An antibody Fv against bacterial methylmalonyl-CoA epimerase

The starting design is an antibody Fv that sits across a helix of bacterial methylmalonyl-CoA epimerase, the neighbouring strands and the C-terminal tail. All structures and binding outcomes here are computed rather than measured.

Target sequence: MKLDHVGIAVTSIEQSRRFYESGLGLPAAPHTEEVAGEKVRVLKLECADPTHIELIESASPDSAIAKFIEKRGPGLHHLCYQTGDIVADIARLKSQGFTPLWDAPRPGADGCLVMFFHPKETFGVLTELAQKSR

Starting design: VH: QVQLVQSGAEVKKPGASVKVSCKASGYTYTDYYINWMRQAPGQGLEWMGWIRAKDLETTYADKFQGRVTFTLDTSISTAYMELSRLRSDDTAVYYCARSYEVDPVPRYWGQGTLVTVSS VL: DVVMTQSPLSLPVTLGQPASISCRSSQSLLDKKGFNQLHWYLQKPGQSPQLLIYLVSYFASGVPDRFSGSGSGTDFTLKISRVEAEDVGVYYCMQALQGPYTFGQGTKLEIK

A model of the two together, with the target as the first chain:
Amino acid sequence: MKLDHVGIAVTSIEQSRRFYESGLGLPAAPHTEEVAGEKVRVLKLECADPTHIELIESASPDSAIAKFIEKRGPGLHHLCYQTGDIVADIARLKSQGFTPLWDAPRPGADGCLVMFFHPKETFGVLTELAQKSR
Amino acid sequence: QVQLVQSGAEVKKPGASVKVSCKASGYTYTDYYINWMRQAPGQGLEWMGWIRAKDLETTYADKFQGRVTFTLDTSISTAYMELSRLRSDDTAVYYCARSYEVDPVPRYWGQGTLVTVSS
Amino acid sequence: DVVMTQSPLSLPVTLGQPASISCRSSQSLLDKKGFNQLHWYLQKPGQSPQLLIYLVSYFASGVPDRFSGSGSGTDFTLKISRVEAEDVGVYYCMQALQGPYTFGQGTKLEIK
């Protein structure tokens, strides 16, 4: 697997661009993407191909991002790994005793199939698997 | 890697029954289905149904309802398909295939078992 | 039962050239989660079927990059950008929206 991105929960994407885009010089994608199912907006910033920074702001007060910020403040939210076959990888992880968050993969950003593993399963790190369409 | 090994070819007379076994090897989990398909000589694939490993619930395609029985012994990772009242048009290669519960599409197929029904 | 219709049924292709296989369902394969339940299999000569593509455009492990899948609703396509000798066999589409799961008639791909 390859590291796809580091997800960072922010109060405002536009404010946080001052550090990540202007300060660190990370080129931002031309548009934010709305992920309606998760009730968030995301902005990708290029880092090292294929790895990027994903800035995530809440689109609704009942989003998981809003709850994360309420409890812990803005900060590191999750790591995402690219998989070549998300169904096979989920099944293998389940056989090793790791429980995915959902019964089946769901649509994510960028046309991906995604699955999460809760931090209790991953030694403290919310972990995402993503498979790209091709 | 998951491998499915099926029992050997069988020759049967009309009216008899056949029981095909399908043994899984490698690391396997209880969150799976065993599908059964068949393929008549020179023909396409036909889904016969499945058995769910966690509760042994079966689903049979209507065409086979009343003639087919699926069983699964999870202690030896072996599935069975029994087809009764055989007819000459039941001559086919029979396949088992494993699917994951998270996406129940037949994914890993056995090598197939030829069942020939002739008088 | 959902009827799956493939075209063409026979596909002779020159080595290194592209190939395209069409699959049409008698009803929409879109499920309530927003996925089209359309899958592709290859049965090489003398072998069991192998899963190539699930959910239209996601690939099983070990499938070469020259394969691609597309479509939605009732119309779906499998493409091979450059056919190789190892691609010979019968291609089946399959719907898994509702039981009984049903296959297309198969498309036999051959090198001419």

Binder residues carry H: or L: for the heavy or light chain, and target residues have no prefix. Numbering runs sequentially along each chain, not by an antibody scheme.

The heavy chain covers the helix. H:Y100, H:D103 and H:R107 surround V87, H:V102 rests on I90, and salt bridges join H:R107 to D85 and H:D31 to K94. In the light chain, L:Y54 hydrogen-bonds to D85 and Q131, L:F35 lies over R106, P107 and L113, and CDR-L2 follows the target from Q131 to R134. Each trial is built on and compared with the reference, the best design so far.

1. With H:D103L, the predicted interaction gains strength over the starting design. Both side chains at this CDR-H3 position lie against V87, so the likely benefit is chemical: leucine covers a hydrophobic residue without the cost of stripping water from a carboxylate. This variant becomes the reference.

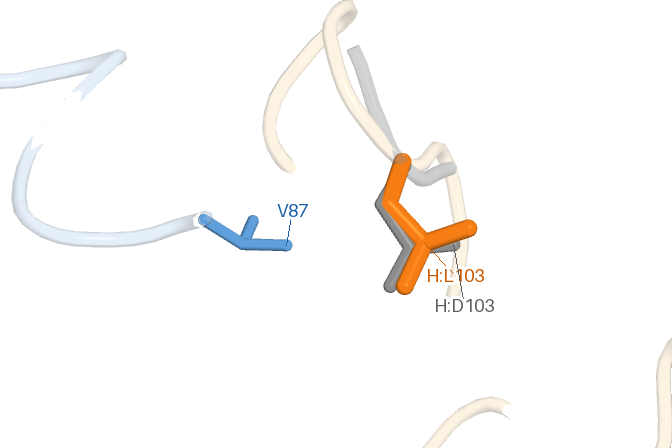
H:D103L beside V87, with the old side chain gray, the new one orange and the target's residues blue. Only one of the repeated predictions is pictured each time, with dashes for its possible hydrogen bonds; the text counts only contacts that most of the models share.

2. Predicted binding by the H:Y100M and H:L103I variant trails that of the reference. Methionine keeps the tyrosine's contacts with V87 and A91 but gives up A88. Isoleucine stays on V87 and, along with H:V102, picks up P105. Thinner coverage of the helix or a poorer fit of the β-branched isoleucine could be responsible, and neither substitution is kept.

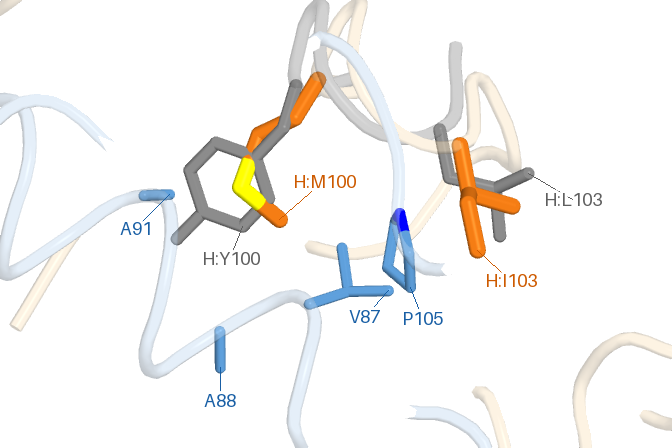
H:Y100M and H:L103I with V87, A88, A91 and P105.

3. H:V102I with L:Y58E seems to diminish predicted affinity sharply. Isoleucine adds V87 to the existing I90 contact. The tyrosine, in CDR-L2, spans L113, Q131, K132 and S133 and hydrogen-bonds to the G111 backbone, whereas glutamate manages only L113 and a hydrogen bond to Q131. L:Y54 also loses its bonds to D85 and I86, and L:S57 its bond to S133. Removing the ring probably unsettles the whole segment, and the reference stands.

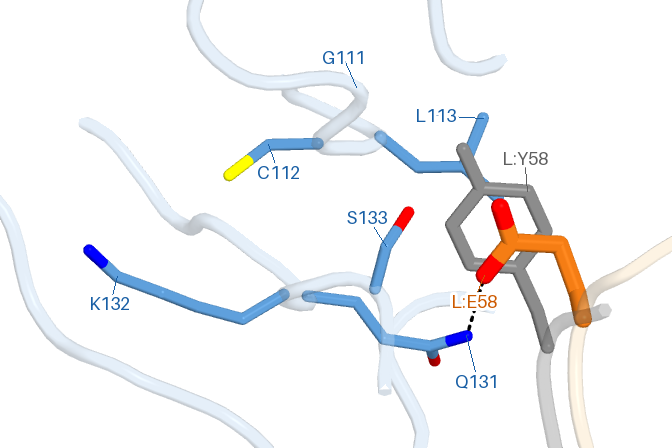
L:Y58E with G111 to L113 and Q131 to S133.

4. L:Y54T and L:Y58M are predicted to leave the Fv a much weaker binder. The framework tyrosine L:Y54 leans on V87 and hydrogen-bonds to D85, Q131 and the I86 backbone, while the shorter threonine makes no lasting contact. Methionine retains the packing partners of L:Y58 but not its bond to G111. Backbone bonds from L:S61 to D85 and L:G69 to R134 also disappear. The broken polar network is the likely cost, and the pair is dropped.

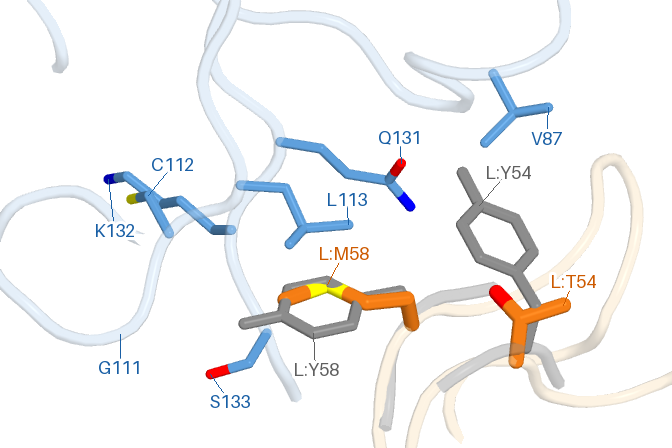
L:Y54T and L:Y58M with V87, G111 to L113 and Q131 to S133.

5. The modelled interaction of the H:Y100P and L:F59Q variant gains strength over the reference. Proline only grazes V87 and A91, where tyrosine covers both and A88. Glutamine preserves the phenylalanine's backbone bond to Q131 and its contact with R134. That arginine loses its links to L:V63, L:P64 and L:D65 and meets L:S68, while L:Y54 and L:S61 close in on D85. These mixed changes do not clearly explain the gain. Both substitutions enter the reference.

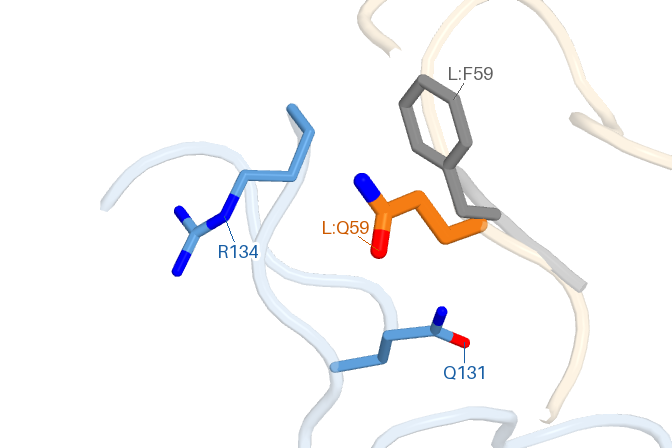
L:F59Q beside Q131 and R134.

6. Computed binding by the L:K33Y and L:Y58W variant falls far behind that of the reference. The lysine only brushes A104, whereas the tyrosine is closely fitted between G111, L113 and Q131 to S133. The variant cannot be placed reliably, so its contacts are unknown and crowding by the larger indole is only a guess. Neither substitution is carried forward.

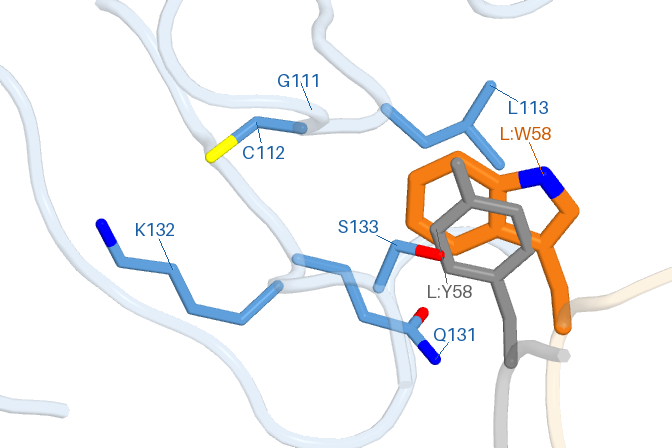
The site of L:Y58W, with G111 to L113 and Q131 to S133.

7. H:Y108F with L:S57Q appears to lower predicted affinity. Phenylalanine loses the tyrosine's faint contact with A88. Glutamine keeps the serine's backbone bond to R134 and adds packing against S133. Elsewhere, L:S61 gains a hydrogen bond to D85 and H:V102 leaves A104. No clear cause emerges from these small shifts, and the reference is unchanged.

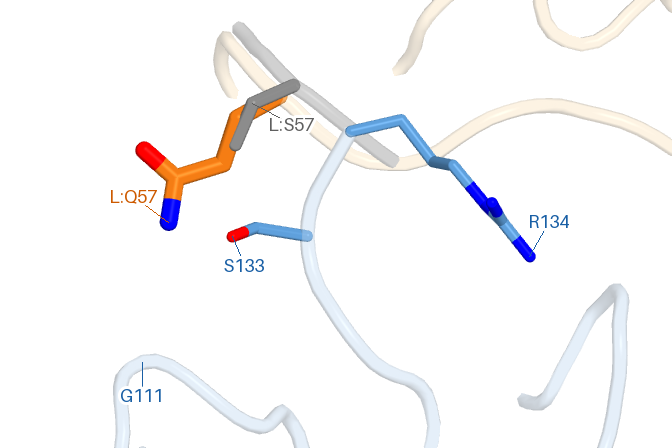
L:S57Q with G111, S133 and R134.

8. L:F35L and L:S57L are expected to leave the Fv about as good a binder as the reference. In CDR-L1, L:L35 holds P107 and L113 but lacks the ring's contact with R106. L:L57 adds S133 and preserves the backbone bond to R134. The two may each be neutral or may offset one another, and the variant is not adopted.

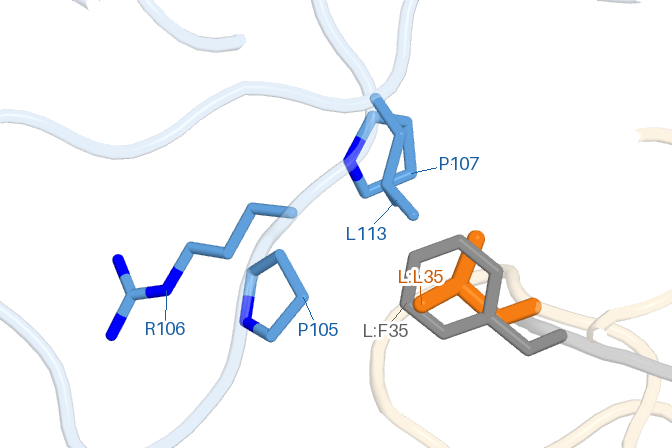
L:F35L with P105, R106, P107 and L113.

9. With L:L55R and L:A60S, the predicted interaction loses a great deal of strength against the reference. Both original CDR-L2 residues make only glancing contacts, the leucine with L113 and the alanine with G84 and D85. The variant has no dependable bound structure. A long, charged arginine beside hydrophobic L113 is a plausible problem, though the serine cannot be excluded. Both are discarded.

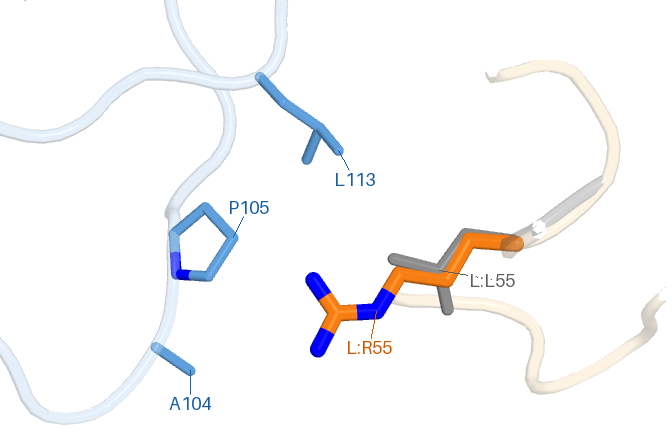
L:L55R near A104, P105 and L113, with the variant laid onto the reference's pose.

10. Predicted binding by the H:V102F and H:R107F variant trails the reference by a wide margin. H:F102 keeps the valine's contacts with V87, I90 and A104 and reaches P105. H:F107 still lies on V87 but cannot form the salt bridge to D85. Losing that charge pair probably outweighs any extra packing, although two new rings might also crowd CDR-H3. The reference stays.

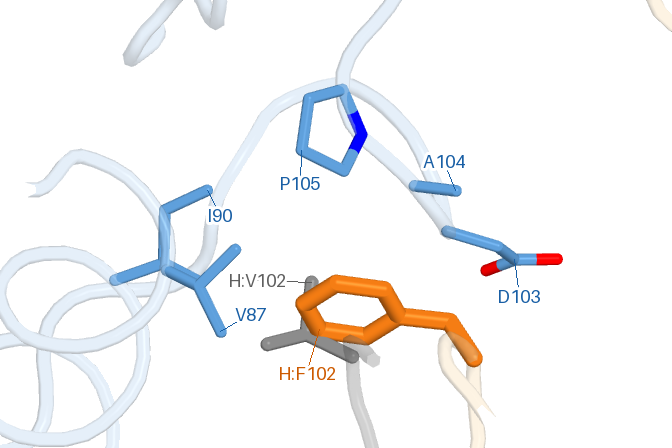
H:V102F with V87, I90 and D103 to P105.

11. L:K33V with L:Y58A seems to diminish computed affinity. Valine trades the lysine's marginal contact with A104 for one with P107. Alanine reaches only L113, giving up the G111 bond and the packing along Q131 to S133. The missing tyrosine is the likelier cause, since every variant that replaces it fares worse, albeit always with a second substitution. This pair is also set aside.

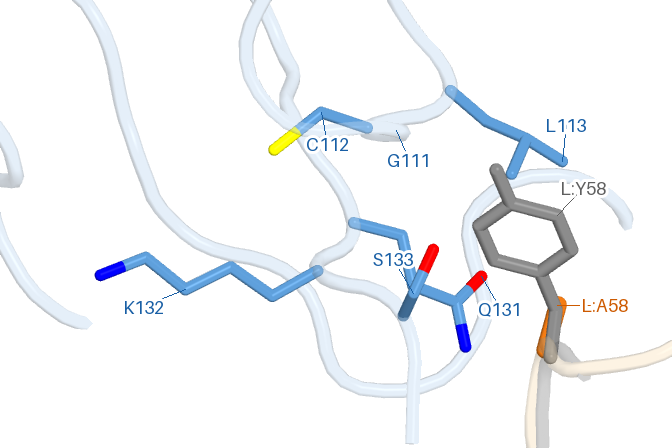
L:Y58A with G111 to L113 and Q131 to S133.

12. H:Y27S and L:F35L are predicted to make the Fv a stronger binder. Neither tyrosine nor serine at the CDR-H1 position has a steady target contact. Leucine again keeps P107 and L113 and releases R106, and this time L:K33 forms a salt bridge with the target's D103. L:L55 also settles on L113 and L:S57 on S133, while H:V102 leaves A104. The smaller leucine may let CDR-L1 seat better, but it came with no net gain in trial 8, so it cannot take sole credit. The variant becomes the reference.

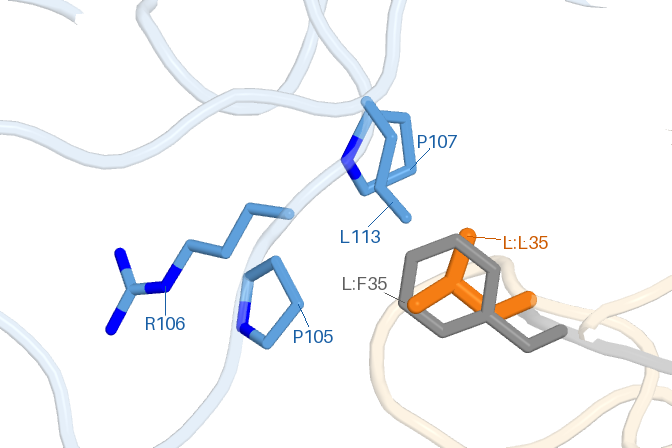
L:F35L beside P105 to R106, P107 and L113.

13. The modelled interaction of the L:K33R and L:L35V variant keeps roughly the strength of the reference. Arginine gives up the lysine's salt bridge to D103 and skims A104 to P107, while valine holds P107 but loses L113. This suggests that neither lost contact is essential. The reference is retained.

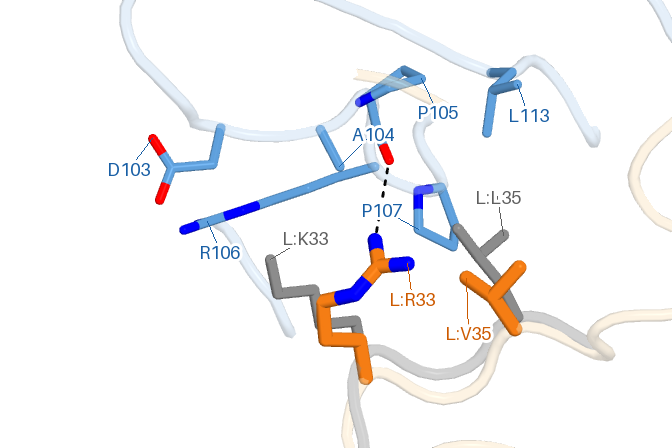
L:K33R and L:L35V with D103 to P107 and L113.

14. Predicted binding by the H:R107E and L:A60P variant trails that of the reference. Glutamate loses both the D85 salt bridge and the V87 contact, and D85 may well repel it. Proline, like alanine, only grazes D85, now with G84 as well. The H:D31 bridge to K94 and the L:S57 contact with S133 also go. Neither substitution is kept.

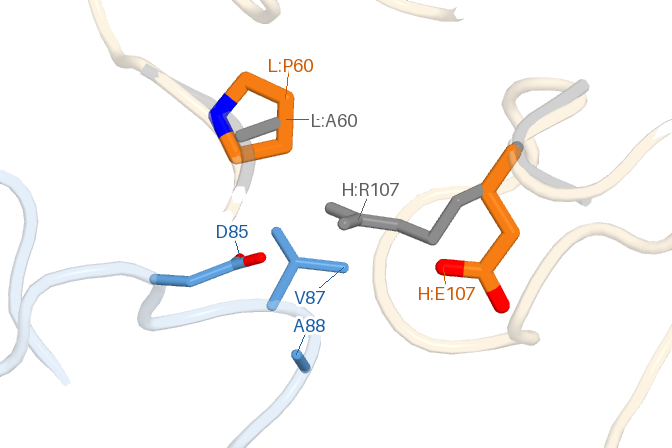
H:R107E and L:A60P with D85, V87 and A88.

The best design overall comes from trial 12 and carries H:Y27S, H:Y100P, H:D103L, L:F35L and L:F59Q. It is predicted to bind far better than the start, with moderate confidence in the modelled interface.

Final design: VH: QVQLVQSGAEVKKPGASVKVSCKASGSTYTDYYINWMRQAPGQGLEWMGWIRAKDLETTYADKFQGRVTFTLDTSISTAYMELSRLRSDDTAVYYCARSPEVLPVPRYWGQGTLVTVSS VL: DVVMTQSPLSLPVTLGQPASISCRSSQSLLDKKGLNQLHWYLQKPGQSPQLLIYLVSYQASGVPDRFSGSGSGTDFTLKISRVEAEDVGVYYCMQALQGPYTFGQGTKLEIK

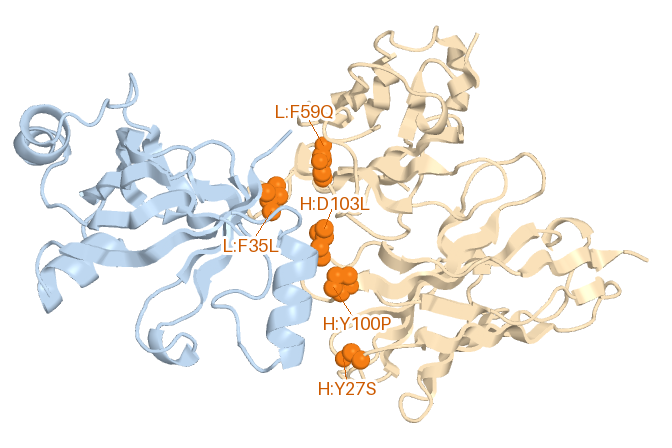
The whole final complex, with the target pale blue, the binder pale orange and side chains that differ from the start as orange spheres.

Against this target, the predictions favor two light-chain tyrosines that combine packing with hydrogen bonds: L:Y54 at D85 to V87 and Q131, and L:Y58 between G111, L113 and the tail. On the helix side, they favor a hydrophobic H:L103 against V87, the only substitution tested alone, and a positive H:R107 opposite D85. The preferred designs also keep aliphatic H:V102 and L:L55. Aromatic rings appear dispensable at H:100, L:35 and L:59, where proline, leucine and glutamine serve. The predictions argue against replacing either key tyrosine, placing an acid beside V87 or D85, or removing the charge at H:107, and, less certainly, against arginine at L:55.